Nanobody mutants against a Novosphingobium Cu-Zn family superoxide dismutase

Target, Cu-Zn family superoxide dismutase from Novosphingobium: MATANLTDGMGKSVGMARVEQTGTVMRLVAEVSGLSTGDHGIHLHTTGKCEAPAFASAGGHLNPSSHQHGSMNPAGPHLGDLPNVAVGADGKGALSFVLTGSAAELAASLLDADGTAVVVHASADDYKTDPSGNSGGRIACGVLNRPA

Starting nanobody, numbered sequentially rather than by an antibody scheme: QVQLVESGGGVVQPGRSLRLSCAASGSISRIQIMGWYRQAPGKQRELVASILVANGKTNYADSVKGRFTISRDNSKNTMYLQMNSLKPEDTAVYYCYALVQLGSEGGYYEYENYWGQGTQVTVSS

Folding the sequences together gives this model.
């Protein structure tokens, strides 16, 4: 299991994400708080670096197969593409998603030396528009780390 | 558990039409995305059409634009693919795909991808 503390561009904690393995299946779990109501894009990014405030250091979406963005895109999806996290009126949201691929391949991609960041976006992912689903700016970021 | 069942495949001459159906059943809270993939012998599956259930927006592979139309019946969790002006290169096994929300457990929306067993479409003169 690996976890990420999600912080916004001001350094405020806004949630957590983790990856869990059960048998051959790997699941991404995310919880967020203090965000605006509505759907927010959330993605796995190729570099485990979260330099505020824009989080450009995380790079693009995790994409070892050189696909385009989106599960509705015939040229997609990225490995790092996830369903939107739905944030309610209380500013909170949570999701769980079974990642595509074997747990061994996913672990090699997510927990290697260059690491992986979890990034939350300002707007909803449209599931089809390269490179980020028109999900807007990066408003929170956290690096996936194994437990100490 | 969720089950996707395709129907409507067959053998047709070039230029003719077929309509595929995919019925979703089981413990489904909501379907987020539905789509049709196809796989010809010796090739990988490719997405040919998809629909976002919440707003009805669609997307198509370039090879089928203008010929294929994806649609769904909201009341029955059934998706359709109308395939017009069929060509021999459309010959493939067609698979139904869905991104399904199984429910909320412990306050989480749980999502998983599901696939049908496939239906054969053969276009030959």

All structures and binding outcomes here are computed predictions, with no measurements behind them.

The first mutant is I33L/N59H/Y97G. In the starting binder, I33 in CDR1 rests against target M72 and Y127, N59 in CDR2 hydrogen-bonds to the M72 backbone and touches K128, and Y97 in CDR3 grazes S71. In the prediction, the combination seems to hurt binding. The mutant has no reliable placement on the target. All three positions meet the same target loop, so disturbing that patch is a plausible cause, but no one mutation can be blamed.

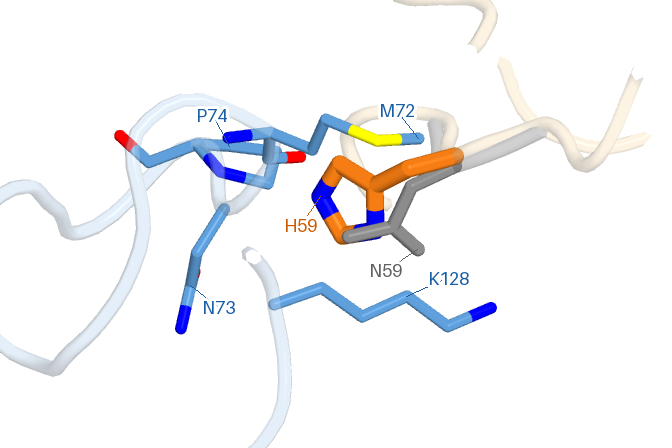
N59H near target M72, N73, P74 and K128, with the mutant laid onto the earlier design's pose, the old side chain gray, the new one orange and target residues blue. Here and below, any dashes link polar atoms that lie close in one sampled model; the text counts only contacts that most of the models share.

S104I changes a CDR3 serine that makes no lasting contact with the target. This form of the binder is predicted to grip the target more tightly, and it becomes the incumbent. The isoleucine makes no lasting contact either, so the contacts do not explain the gain. A branched side chain might restrict the shapes that CDR3 can take.

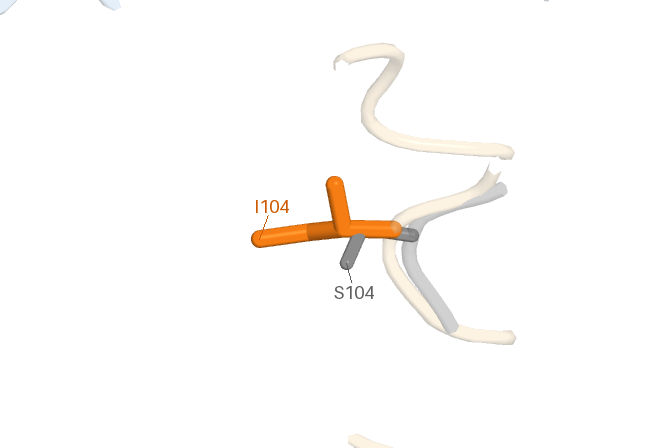
S104I, with no target residue close enough to draw.

In T58S/L99F/E110N, the binder's T58 in CDR2 starts out brushing target M72 and K128. In CDR3, L99 sits against target P83 and F97, and E110 just reaches S96. The modelled interface is likely far worse than the incumbent's, and no dependable pose emerges. L99 has the most substantial contacts of the three, and a rigid phenyl ring may not fit in its place, but the mutations are not tested separately.

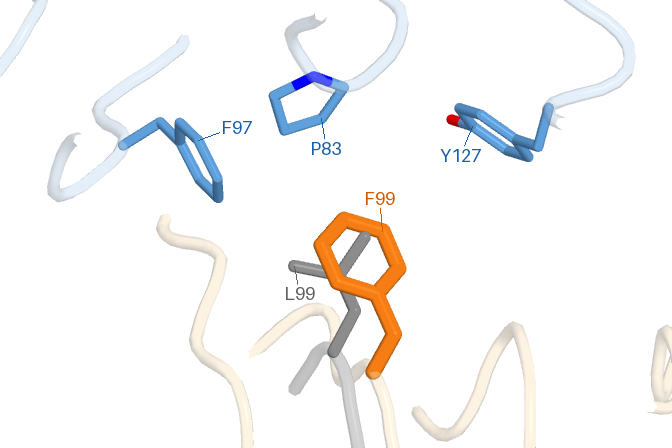
L99F beside target P83, F97 and Y127.

Y108I replaces a CDR3 tyrosine that lies across target V29, E31, A94, L95 and S96 and hydrogen-bonds to E31. With Y108I, the modelled binder appears to bind more tightly, so the mutation joins S104I in the incumbent. Isoleucine keeps the contacts with A94, L95 and S96 and gives up V29 and E31, hydrogen bond included. That bond is evidently dispensable. A compact, beta-branched residue favors an extended backbone, which may suit a stretch of CDR3 that pairs with a target strand.

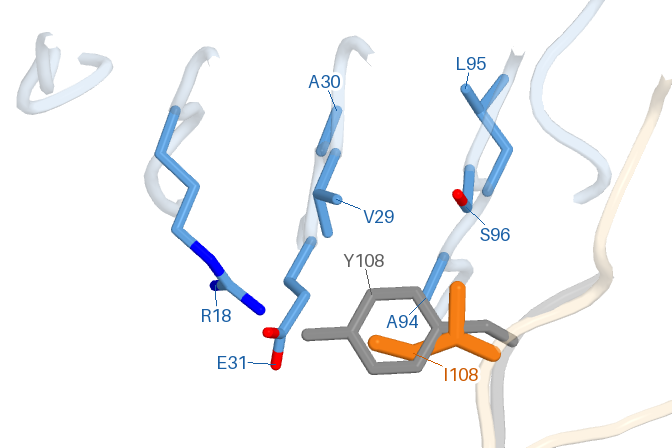
Y108I among target R18, V29, A30, E31, A94, L95 and S96.

G103R puts a long, charged side chain on a CDR3 glycine with no regular target contact. The variant's predicted affinity falls sharply, and it cannot be placed on the target with confidence. No direct contact of the glycine accounts for this. The loop may need a backbone turn that only glycine makes easily, or it may lack room for arginine.

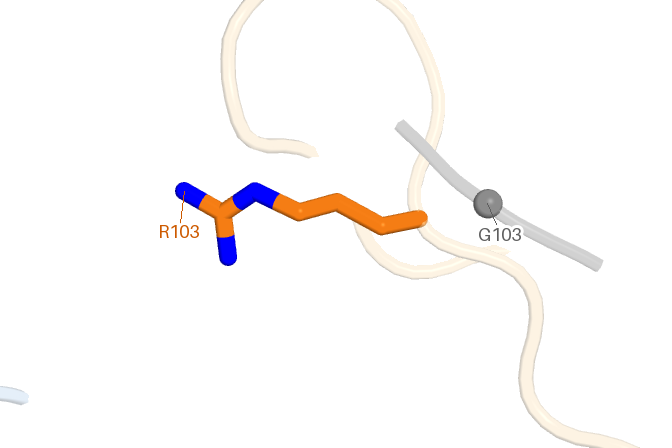
G103R, with no target residue within drawing range.

I108R exchanges the binder isoleucine that rests on target A94, L95 and S96 for arginine. When introduced into the incumbent, it is predicted to impair binding. Arginine keeps those contacts, reaches V29 and forms a salt bridge with E31, but it also brings its positive charge close to target R18. Repulsion and the cost of fixing a flexible side chain may outweigh the salt bridge. As with tyrosine, reaching E31 brings no net advantage over isoleucine.

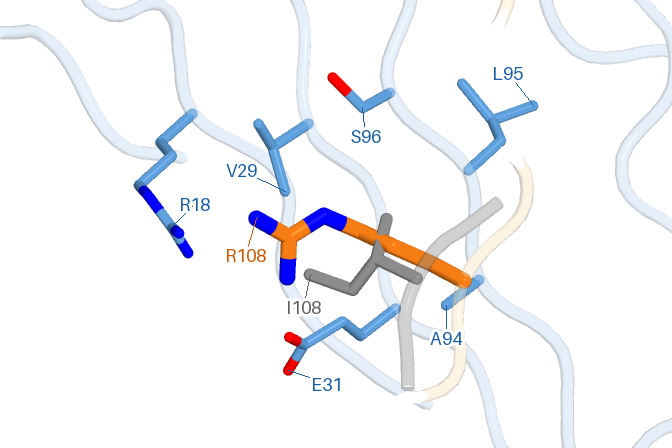
I108R with target R18, V29, E31, A94, L95 and S96.

I108H places an imidazole ring at the same binder position, where isoleucine covers target A94, L95 and S96. In the model, it seems to hurt binding badly, and no credible pose is found. Histidine has neither isoleucine's branched, nonpolar shape nor the reach toward E31 of tyrosine and arginine, which may be why it fares worst of the residues tried here.

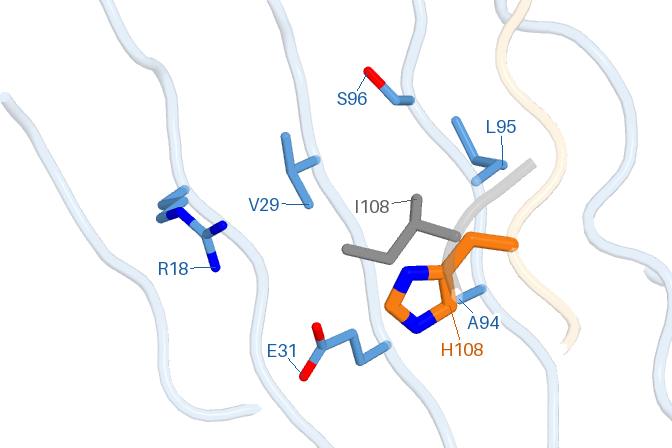
I108H with target R18, V29, E31, A94, L95 and S96.

I33V removes one carbon from the CDR1 side chain that contacts target M72 and Y127. This form of the binder is expected to grip the target far less tightly, and its position on the target becomes uncertain. Valine is also nonpolar and beta-branched, so the result suggests that the site needs isoleucine's full length and particular shape. The earlier mutant containing I33L is consistent with this, though it carries other changes.

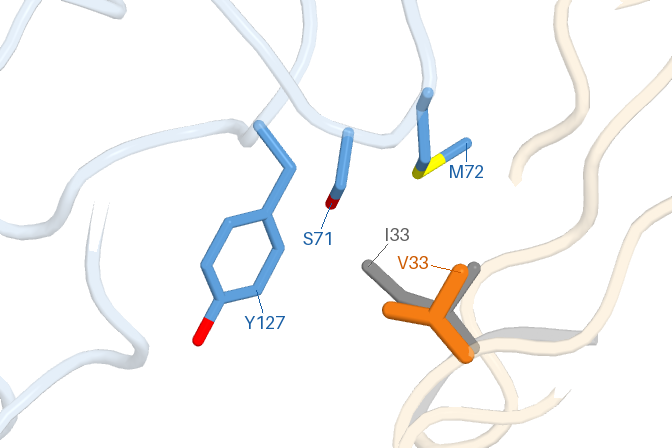
I33V next to target S71, M72 and Y127.

T58R/N59S/Y111F spans CDR2 and CDR3. The binder's T58 lightly touches target M72 and K128, and N59 hydrogen-bonds to the M72 backbone. Y111 lies against target P83, L95 and F97 and forms backbone hydrogen bonds with S96 and V98. The predicted interface is likely worse than the incumbent's. R58 only skims K128, while S59 keeps the hydrogen bond and contacts M72 and K128. F111 retains the backbone bonds, P83 and L95, but loses F97. That loss, or a new positive charge near K128, could contribute, but the effects cannot be separated.

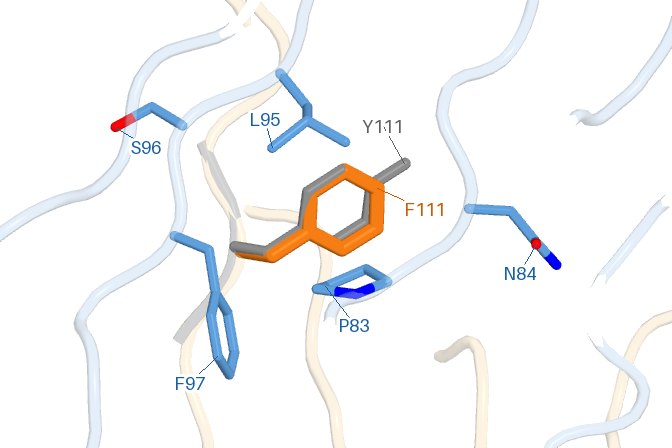
Y111F with target P83, N84, L95, S96 and F97.

Q32L alters a CDR1 glutamine that makes only glancing contact with target Y127. With Q32L, the binder appears in the prediction to bind more tightly, and the mutation is carried forward. Leucine settles against Y127, probably offering the aromatic ring a better nonpolar partner. CDR3 contacts shift too: the binder's E110 gains a salt bridge with target R27 and firmer contact with S96, while L99 leaves P83 and Y109 loses its backbone bond to A94. The gain may therefore not be wholly local.

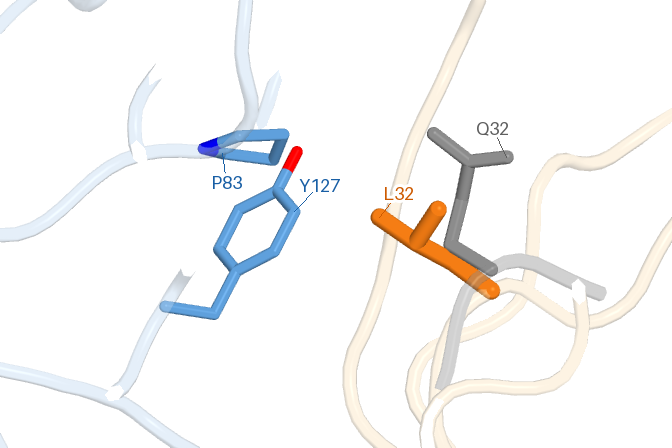
Q32L near target P83 and Y127.

Y111V shrinks the CDR3 tyrosine that now contacts target P83 and L95 and pairs through its backbone with S96 and V98. The variant's computed affinity decreases greatly. Valine still touches P83 and L95 and adds F97, but the backbone bond to V98 disappears. Elsewhere, the binder's L32 comes off target Y127 and L99 comes off target F97. A large ring here may help seat the whole binder, since phenylalanine, in its triple mutant, preserves the pairing with V98.

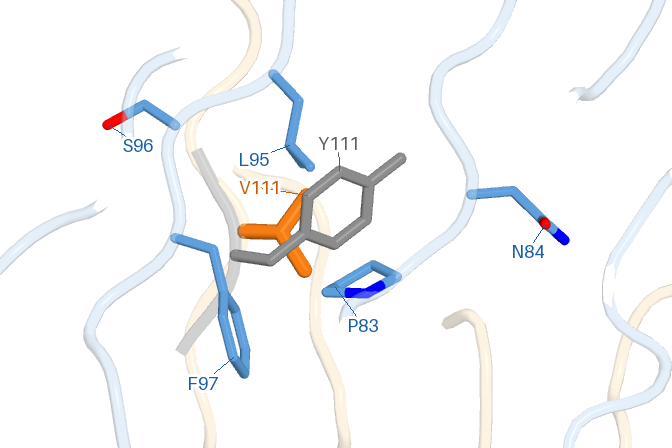
Y111V with target P83, N84, L95, S96 and F97.

I33N puts an amide in place of the CDR1 isoleucine lying against target M72 and Y127. When introduced into the incumbent, it is predicted to impair binding severely, leaving no well-defined complex. A polar group is probably a poor partner for the methionine and the tyrosine ring. Given the valine result, shape seems to matter here as well as nonpolar character.

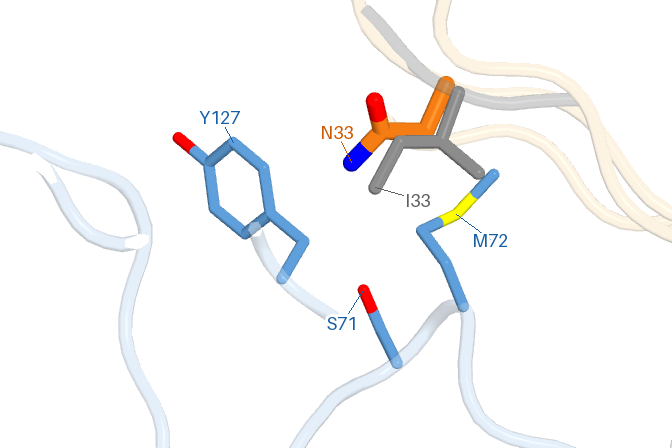
I33N next to target S71, M72 and Y127.

I51G/Y97G/Y111E changes two binder residues at the fringe of the interface and one within it. I51 in CDR2 grazes target M72, and Y97 grazes S71. Y111 contacts P83 and L95 and has backbone bonds to S96 and V98. By prediction, the set seems to hurt binding greatly, and no trustworthy pose results. Glutamate would bring a charge to a nonpolar patch, and the two glycines remove side chains that probably support the nanobody's own fold. Any of these could be responsible.

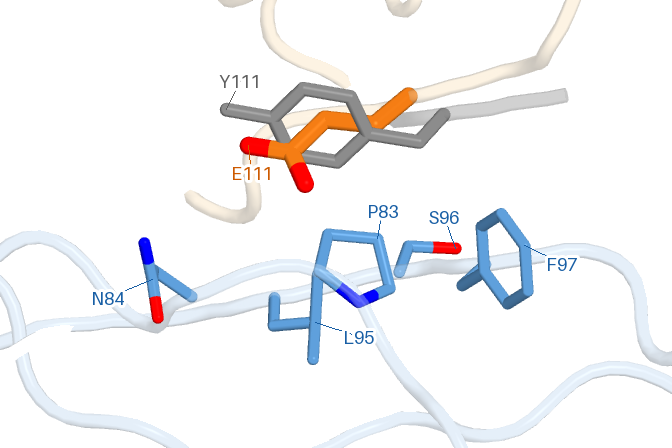
Y111E with target P83, N84, L95, S96 and F97.

L52F enlarges a CDR2 leucine that, like I33, rests on target M72 and Y127. The L52F form is modelled to grip the target less tightly. Phenylalanine touches the same two residues, and the binder's L47 and L99 gain contacts with target N73 and P83, respectively. However, L32 loses Y127. The larger ring may shift how the binder sits around that tyrosine, a cost that the added contacts apparently do not repay.

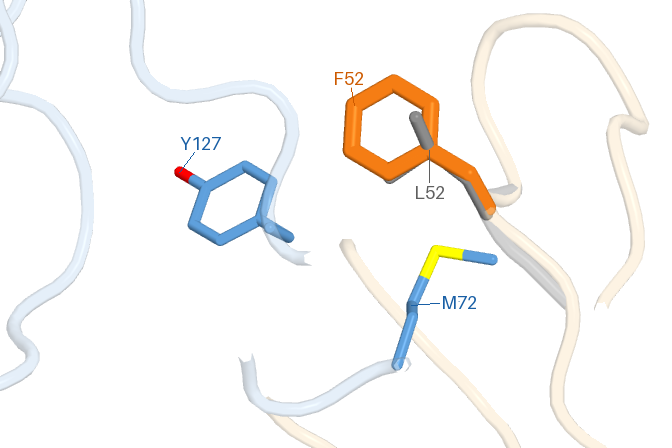
L52F beside target M72 and Y127.

In K57D/G107Y/Y109Q, the binder's K57 in CDR2 begins in marginal contact with target M72 and K128. In CDR3, G107 has no persistent target contact, and Y109 forms a backbone hydrogen bond with S96. The computed interface is likely better than the incumbent's, and all three mutations are kept. Y107 lies against target G93 and A94, and Q109 pairs through its backbone with both A94 and S96, restoring the bond lost with Q32L. D57 remains marginal, though its negative charge may suit K128. Fuller coverage of the target strand is a plausible reason, but no mutation can be credited alone.

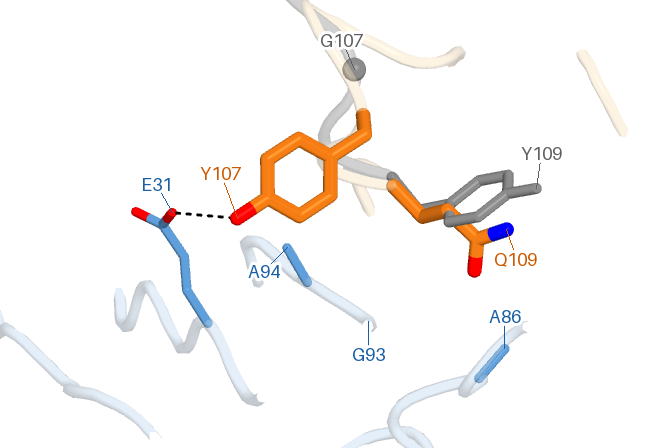
G107Y and Y109Q with target E31, A86, G93 and A94.

E105T removes a charge from a CDR3 position with no sustained target contact. With E105T, the binder is predicted to bind about as tightly, and the incumbent stays unchanged. Threonine also stays clear of the target, consistent with an exposed position where this exchange matters little.

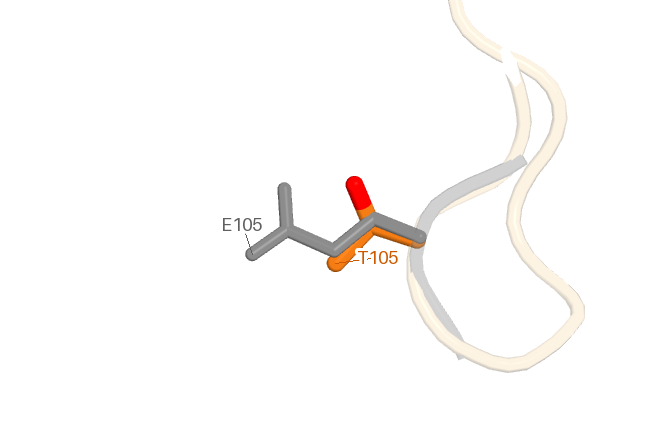
E105T, with no target residue near enough to show.

The best design is Q32L/K57D/S104I/G107Y/Y108I/Y109Q, which has a confidently modelled interface and is predicted to bind far better than the starting nanobody. Its sequence: QVQLVESGGGVVQPGRSLRLSCAASGSISRILIMGWYRQAPGKQRELVASILVANGDTNYADSVKGRFTISRDNSKNTMYLQMNSLKPEDTAVYYCYALVQLGIEGYIQEYENYWGQGTQVTVSS

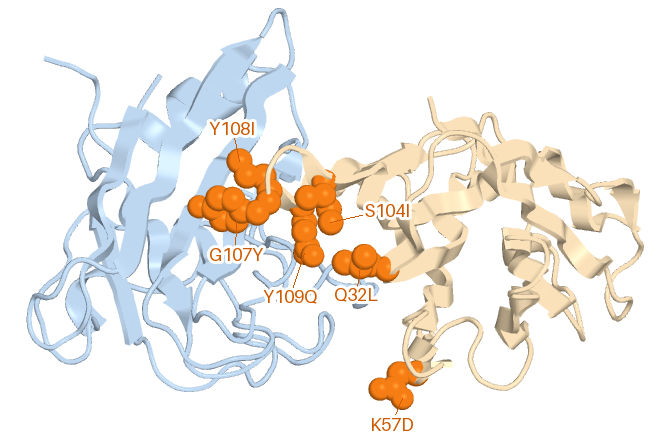
The whole final complex, with the target pale blue, the binder pale orange and side chains that differ from the start as orange spheres.

The predictions favor a binder that holds two parts of this target. One is the strand from G93 to V98, where the binder's Q109 and Y111 make backbone hydrogen bonds with A94, S96 and V98. Along it, the favored side chains are a compact, branched nonpolar residue at binder position 108 and a large aromatic, preferably tyrosine, at 111 against target P83 and L95. The binder's Y107 covers target G93 and A94, L99 and N113 meet F97, E110 meets S96, and E112 meets V98. Tyrosine at 109 is not required for the pairing.

The other part is the loop surface around target M72, P74 and Y127. Here the predictions favor closely fitting aliphatic residues, with isoleucine at binder position 33 and leucine at 52. Leucine also beats glutamine at 32, although its contact with Y127 is not among the steady ones in the final model. The binder's small polar S50 and N59 hydrogen-bond to the M72 backbone, while framework L47 and A61 cover P74.

The predictions argue against shortening binder position 33 or making it polar, enlarging 52, shrinking 111, and putting histidine at 108 or arginine there, close to target R18. Positions without target contacts also need care: the models favor keeping glycine rather than arginine at 103, prefer isoleucine to serine at 104, and accept either glutamate or threonine at 105.